Student: What is the target, and where is its site?

Tutor: It is an orphan protein from Vibrionales, or possibly one domain of it. The site is mostly helical, mixing hydrophobic and charged side chains.

Student: Here is the target: MKRRKDIFNAFFKAQDRFQLAAPSGFEPDVIHDYIHWGMVLSSSYEHEAEDENLLLCELFLRQVYFHLLEAIQDPTRTRTFRRVCLDSVHTPLFCLKRYYYQFEHGDVKFLQLQQQLRLIQTFLD

And the starting nanobody, numbered sequentially like the target: DVQLVESGGGLVQAGGSLRVSCAASGRTSRILLMGWFRQAPGKEREFVAAIVWIDGETYYADSVKGRFTISRDSAKNTVYLQMNSLKPEDTAVYYCAAMSADSVLSSPPSGLDYYWGQGTQVTVSS

A model of the two together, with the target as the first chain:
């Protein structure tokens, strides 16, 4: 209970900082901190976890992934911020792969997520 | 913190269509999921459909798959439920629900509470 609330507070603090303009030179710190706490929070709801809740696991993983995709495409973000997001997006994508591959037809769902990233990468090139 | 206002309910003949909508206001920045539940007289409230707010991924109860479509307008913080091929069994009060991450900070750790609308009556006559 108390530990979950501490993780939850850390996650939303990191998310709020991610959504704001990162201080120059701190882009990796802001982005990696958000990803870190997103992965910690989502793993606390995984299959066989004490407080298993697969819906919340999925929702938090998707939130981190799609926030990164949004940031990569957002022209109001600095080029450094967008590049670090692009360099880091494979971390939550891997967690989403692991999540969906435990389900029948989960590979289809994962391939859709991967396709969205590939399309963004193609547009940037 | 989050207020939900439903609209669009009413009376419709079997086989007909109806669209309900729900607008969210207040502290909407942390909405994770929006959706619809329904409750027929004497029955428990049951899940109908949900949409993941960040990406638009959708989920449906088996009883409505292929007939109902949930969608969103993220700029308006509004979710829609298009109900086609309606059956008398679909008669219920339809409740808009929003799962917000803010409720985890104020709730027991076993789950997130939903914010609920007041409900809108959908009646399907034979």

How do they meet?

Tutor: The binder's three CDR loops cover target residues including Phe8, Phe12, Leu56, Leu59, Phe60 and Phe66, and form salt bridges with Asp16, Arg62 and Lys109. All structures and outcomes here are a model's predictions, plausible but untested. Each candidate makes replacements in the incumbent, the best binder so far.

Student: What do p.Leu33Ser and p.Ser107Asp do?

Tutor: Predicted affinity decreases, and the model cannot place the binder reliably. Leu33 in CDR1 rests on target Leu59, while Ser107 in CDR3 has no steady partner. Losing hydrophobic packing may matter, but the replacements are not separated.

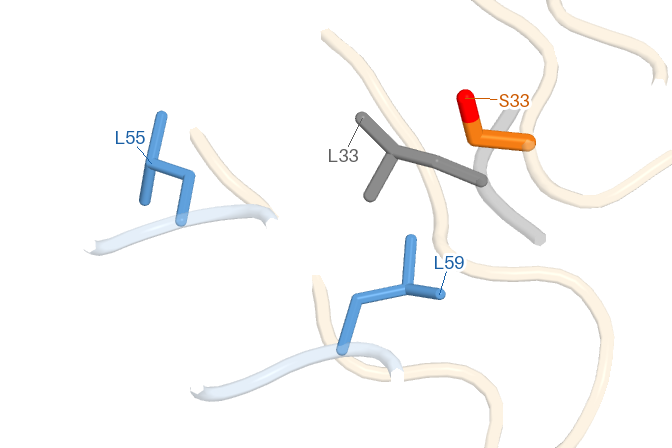
p.Leu33Ser near target Leu55 and Leu59, with the old side chain gray, the new orange and target residues blue. These views use one predicted model apiece and draw its polar contacts as dashes; a bond that most other predictions lack is treated as absent in the text.

Student: And p.Leu32Ile?

Tutor: It comes out far behind in the prediction, with no dependable pose. Leu32 in CDR1 lies against target Phe60. Isoleucine is equally hydrophobic but branches nearer the backbone, so shape may matter.

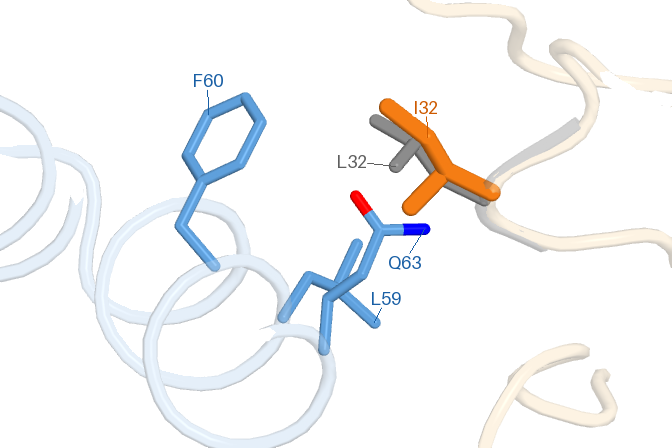
p.Leu32Ile overlaid on the incumbent's pose, near target Leu59, Phe60 and Gln63.

Student: What about p.Pro109Ala?

Tutor: The candidate is much less likely to bind, by the model, and its placement is uncertain. Pro109 only grazes target Arg4, so contacts explain little. Its rigid ring may shape CDR3.

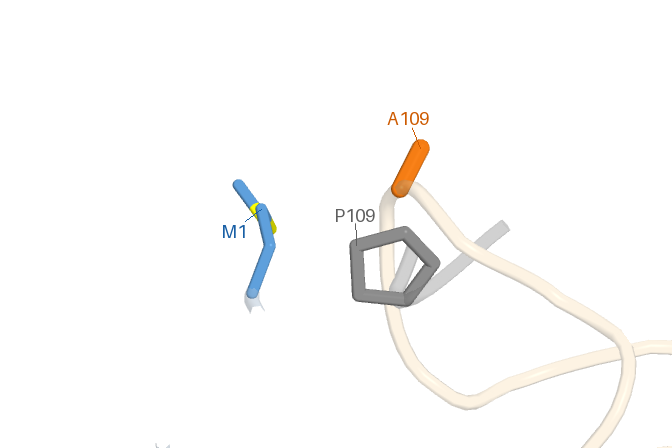
p.Pro109Ala near target Met1.

Student: Suppose we combine p.Val52Thr and p.Leu105Arg?

Tutor: They underperform badly in silico, without a trustworthy pose. Val52 in CDR2 meets target Leu59, and Leu105 in CDR3 meets target Phe8. Both replacements bring polarity to hydrophobic contacts, and either could be responsible.

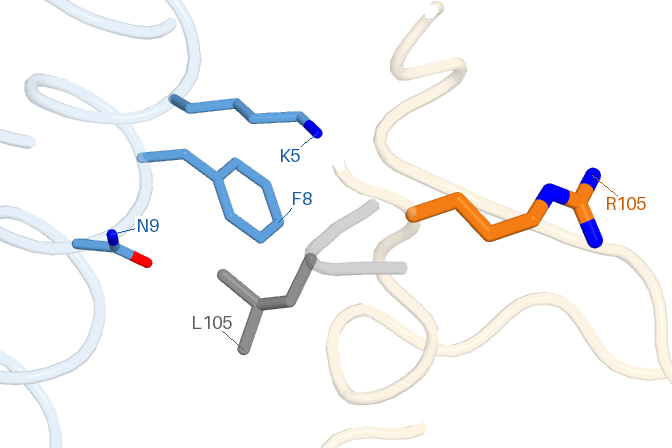
p.Leu105Arg overlaid on the incumbent's pose, near target Lys5, Phe8 and Asn9.

Student: How does p.Ala101Gly fare?

Tutor: Predicted affinity increases, making this the incumbent. Ala101 in CDR3 presses on target Phe12, which glycine merely brushes. The pose shifts: binder Leu32 reaches Phe12, while binder Tyr59 loses its hydrogen bond to target Glu58. Removing the methyl group may let the loops settle differently.

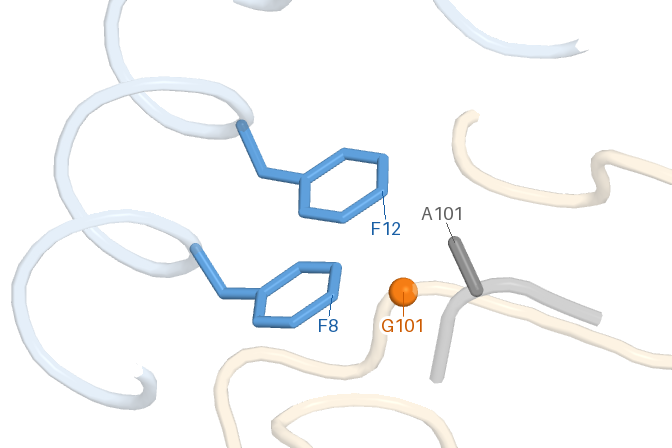
p.Ala101Gly near target Phe8 and Phe12.

Student: And p.Ser103Leu?

Tutor: It comes out ahead in the prediction and is kept. Neither side chain at this CDR3 position steadily touches the target, so the effect seems indirect. In a shifted pose, binder Leu33 replaces Leu32 against target Leu59, and binder Val104 and Ser110 gain packing on target Phe8 and Asp51, respectively.

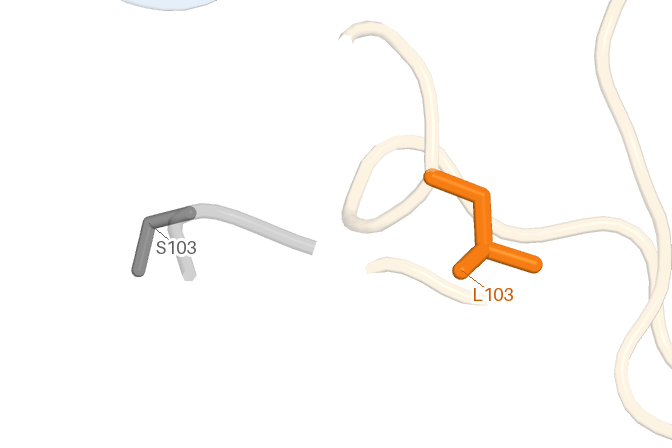
p.Ser103Leu, with the old binder overlaid on the new pose and no target residue close enough to draw.

Student: What does p.Leu32Ile do in this background?

Tutor: Predicted affinity is lower. Isoleucine keeps target Phe60 and adds Phe12 and Leu59, but the binder's Leu33, Leu105 and Ser110 lose their packing on target Leu59, Lys5 and Asp51. A local gain apparently costs fit elsewhere.

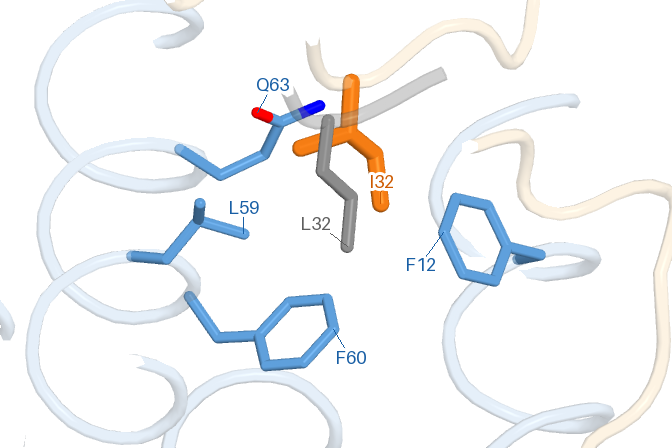
p.Leu32Ile near target Phe12, Leu59, Phe60 and Gln63.

Student: How about p.Leu105Glu with p.Pro109Lys?

Tutor: The pair underperforms in silico. Leu105 gives up packing on target Lys5, Pro109 its backbone hydrogen bond to target Arg4, and neither charged replacement finds a steady partner. The pose shifts, and binder Val52 and Val104 lose packing on target Leu59 and Phe8, although binder Leu32 regains Leu59.

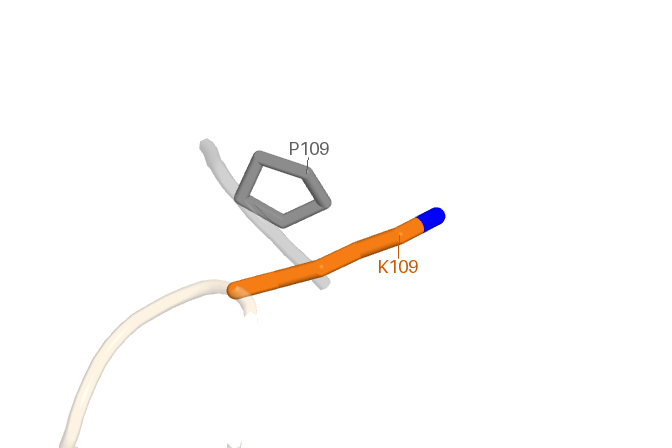
p.Pro109Lys, with the old binder overlaid on the new pose and no target residue close enough to draw.

Student: And p.Gly111Leu?

Tutor: Predicted affinity decreases sharply, and no convincing pose emerges. Gly111 in CDR3 skims target Asn53 and Leu56. There may be no room for a side chain, or the loop may need glycine's flexibility.

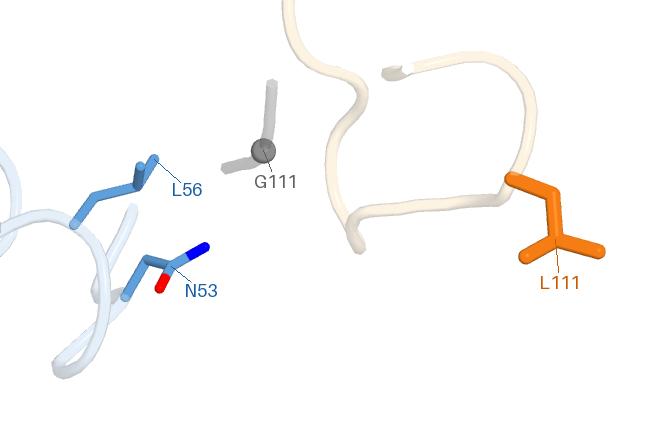
p.Gly111Leu overlaid on the incumbent's pose, near target Asn53 and Leu56.

Student: What of p.Leu33Pro plus p.Gly111Asp?

Tutor: They come out far behind in the prediction, again without reliable placement. Proline removes the leucine covering target Leu59 and constrains the backbone, while aspartate puts charge near target Leu56. Either could disrupt the fit.

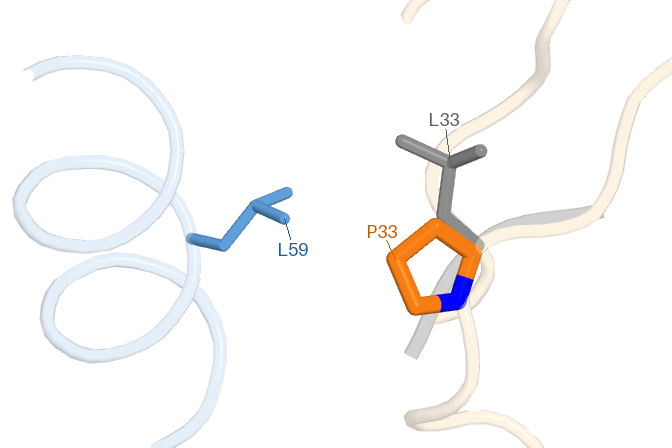
p.Leu33Pro overlaid on the incumbent's pose, near target Leu59.

Student: And p.Met99Ile with p.Ser106Tyr?

Tutor: This candidate is more likely to bind, by the model, so both CDR3 replacements carry forward. Ile99, like methionine, only skims target Leu55, Leu56 and Leu59, and position 106 still has no steady contact. Elsewhere, binder Glu57, Tyr59 and Val104 gain packing on target Arg62, Lys109 and Leu56, while binder Ser110 loses target Asp51 and Asn53, and binder Leu112 loses target Phe8. The benefit looks indirect and cannot be assigned to either replacement.

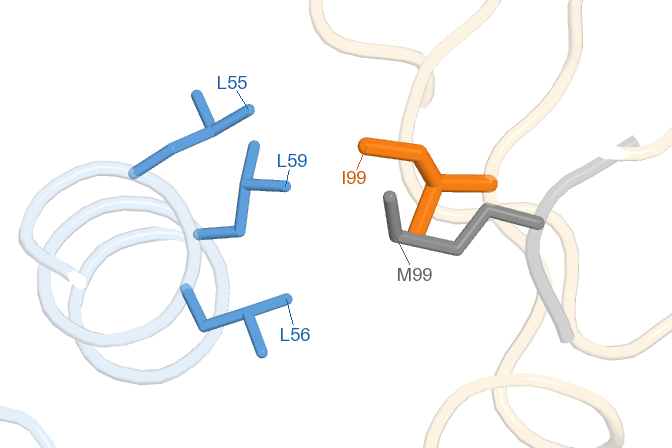
p.Met99Ile near target Leu55, Leu56 and Leu59.

Student: What happens with p.Tyr59Phe and p.Gly101Ala?

Tutor: Predicted affinity is far lower. In this incumbent, Tyr59 in CDR2 hydrogen-bonds to target Glu58 and leans on target Lys109. Phenylalanine, lacking the hydroxyl, scarcely reaches either. Ala101 packs against target Phe8 and Phe12, but binder Val104 loses target Phe60. Alanine's earlier showing suggests it may share the blame.

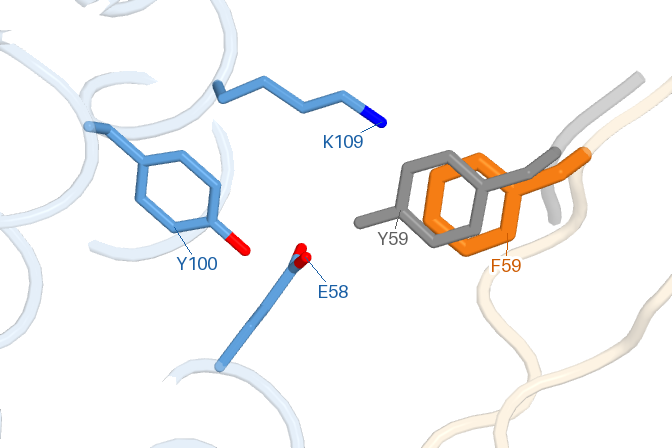
p.Tyr59Phe near target Glu58, Tyr100 and Lys109.

Student: And p.Arg30Ala with p.Leu112Pro?

Tutor: They underperform greatly in silico. In CDR1, Ala30 keeps arginine's contact with target Phe12. In CDR3, Pro112 gives up leucine's packing on target Leu56 and only grazes target Asn53. That loss is a plausible cause, though not isolated.

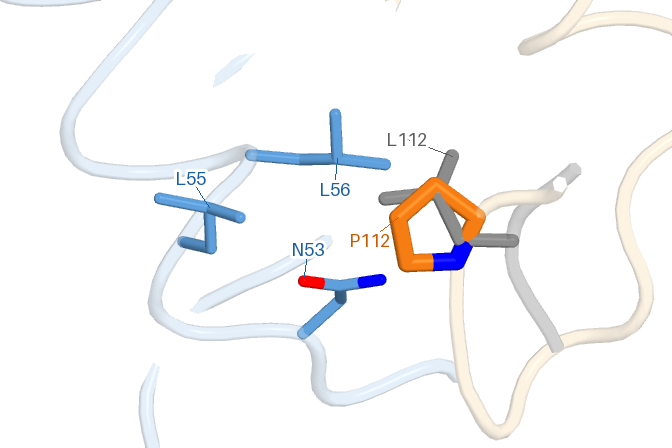
p.Leu112Pro near target Asn53, Leu55 and Leu56.

Student: How do p.Leu33Phe and p.Ile54Leu fare?

Tutor: The candidate is far less likely to bind, by the model, which finds no credible pose. Leu33 fits against target Leu59, and Ile54 in CDR2 against target Phe66 and His67. Both stay hydrophobic, so size or branching may be the problem.

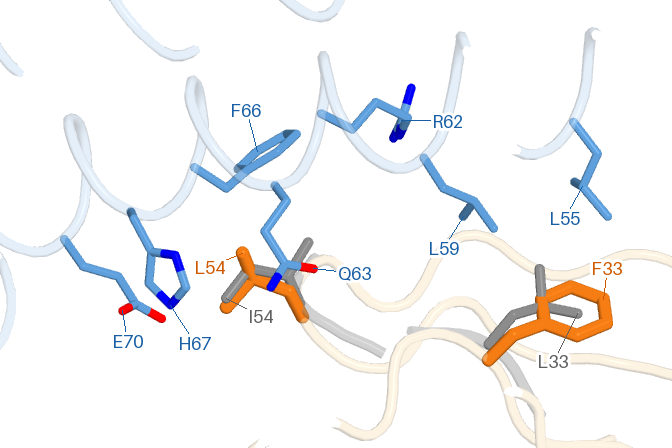
p.Ile54Leu and p.Leu33Phe near target Leu55, Leu59, Arg62, Gln63, Phe66, His67 and Glu70.

Student: What about p.Tyr59His and p.Val104Met?

Tutor: Predicted affinity decreases steeply. His59 holds neither target Glu58 nor Lys109. Compact Val104 touches target Phe8, Leu56 and Phe60, whereas the longer methionine keeps only Phe8. Binder Leu33 gains target Leu55, apparently too little to compensate.

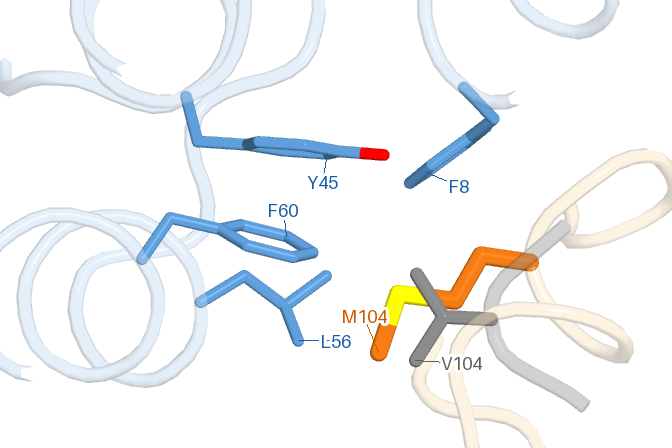
p.Val104Met near target Phe8, Tyr45, Leu56 and Phe60.

Student: And p.Val52Ser with p.Glu57Ser?

Tutor: They come out well behind in the prediction, with the pose unresolved. Serine can reproduce neither Val52's hydrophobic contact with target Leu59 nor the salt bridges from Glu57, also in CDR2, to target Arg62 and Lys109. Both losses may contribute.

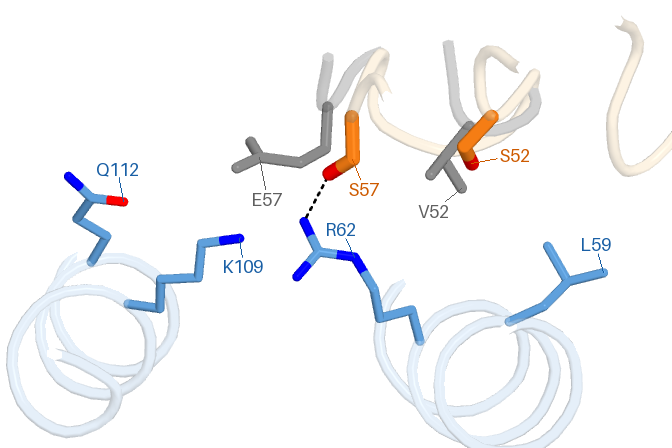
p.Glu57Ser and p.Val52Ser near target Leu59, Arg62, Lys109 and Gln112.

Student: What does p.Pro109Tyr do?

Tutor: It underperforms in silico. Proline now just brushes target Asp51. Tyrosine reaches target Met1, but binder Tyr59 loses its packing on target Lys109. Again, proline may matter mainly for loop shape.

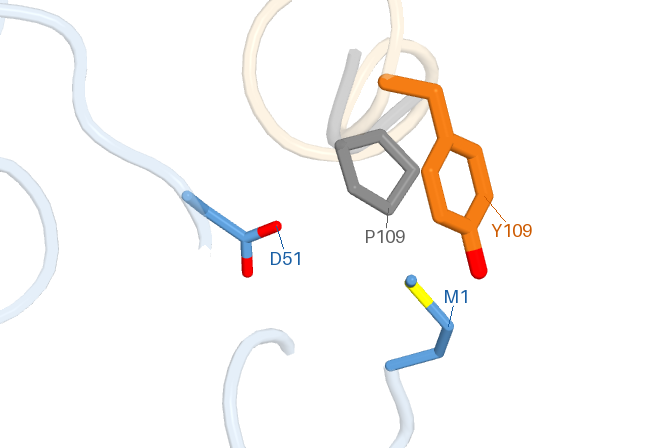
p.Pro109Tyr near target Met1 and Asp51.

Student: And p.Glu57Gln?

Tutor: Predicted affinity is lower. Glutamine still lies against target Arg62 but cannot form salt bridges with it or target Lys109, and binder Tyr59 also loses its packing on Lys109. With size nearly unchanged, this points to the negative charge.

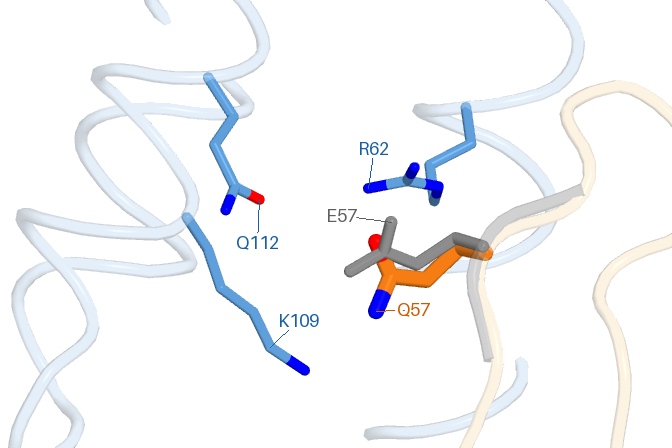
p.Glu57Gln near target Arg62, Lys109 and Gln112.

Student: Which design is best overall?

Tutor: The one carrying p.Met99Ile, p.Ala101Gly, p.Ser103Leu and p.Ser106Tyr. Its predicted affinity is far higher than the starting design's, and its interface is confidently modelled.

Its sequence is: DVQLVESGGGLVQAGGSLRVSCAASGRTSRILLMGWFRQAPGKEREFVAAIVWIDGETYYADSVKGRFTISRDSAKNTVYLQMNSLKPEDTAVYYCAAISGDLVLYSPPSGLDYYWGQGTQVTVSS

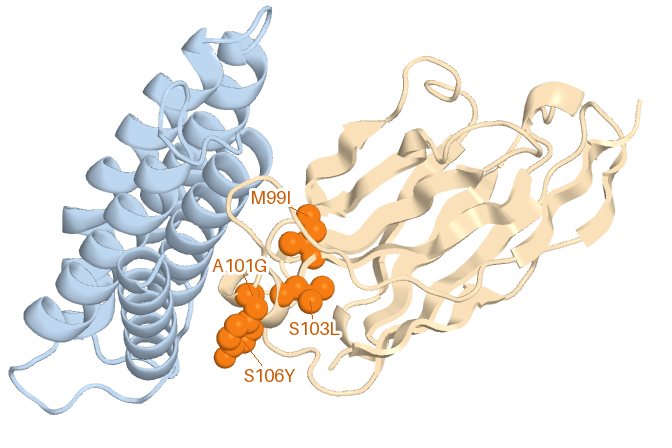
The final complex, with the target pale blue, the binder pale orange and side chains differing from the start as orange spheres.

Student: So what does this target want from a binder?

Tutor: The predictions favor closely fitted aliphatic side chains: binder Leu32 on target Phe60, Leu33 and Val52 on Leu59, Ile54 on Phe66 and His67, Val104 on Phe8, Leu56 and Phe60, Leu105 on Lys5 and Phe8, and Leu112 on Leu56. Binder Arg30 covers target Phe12.

Alongside these, they favor acidic binder residues, with Asp55 facing target Arg62 and Glu57 facing Arg62 and Lys109, plus binder Tyr59's hydroxyl for target Glu58. Within CDR3, they prefer glycine at 101 and 111 and proline at 109, and the gains come from positions with little direct contact.

They argue against neutralizing Glu57, and against making the hydrophobic contacts polar or reshaping them, though much of that evidence comes from paired replacements.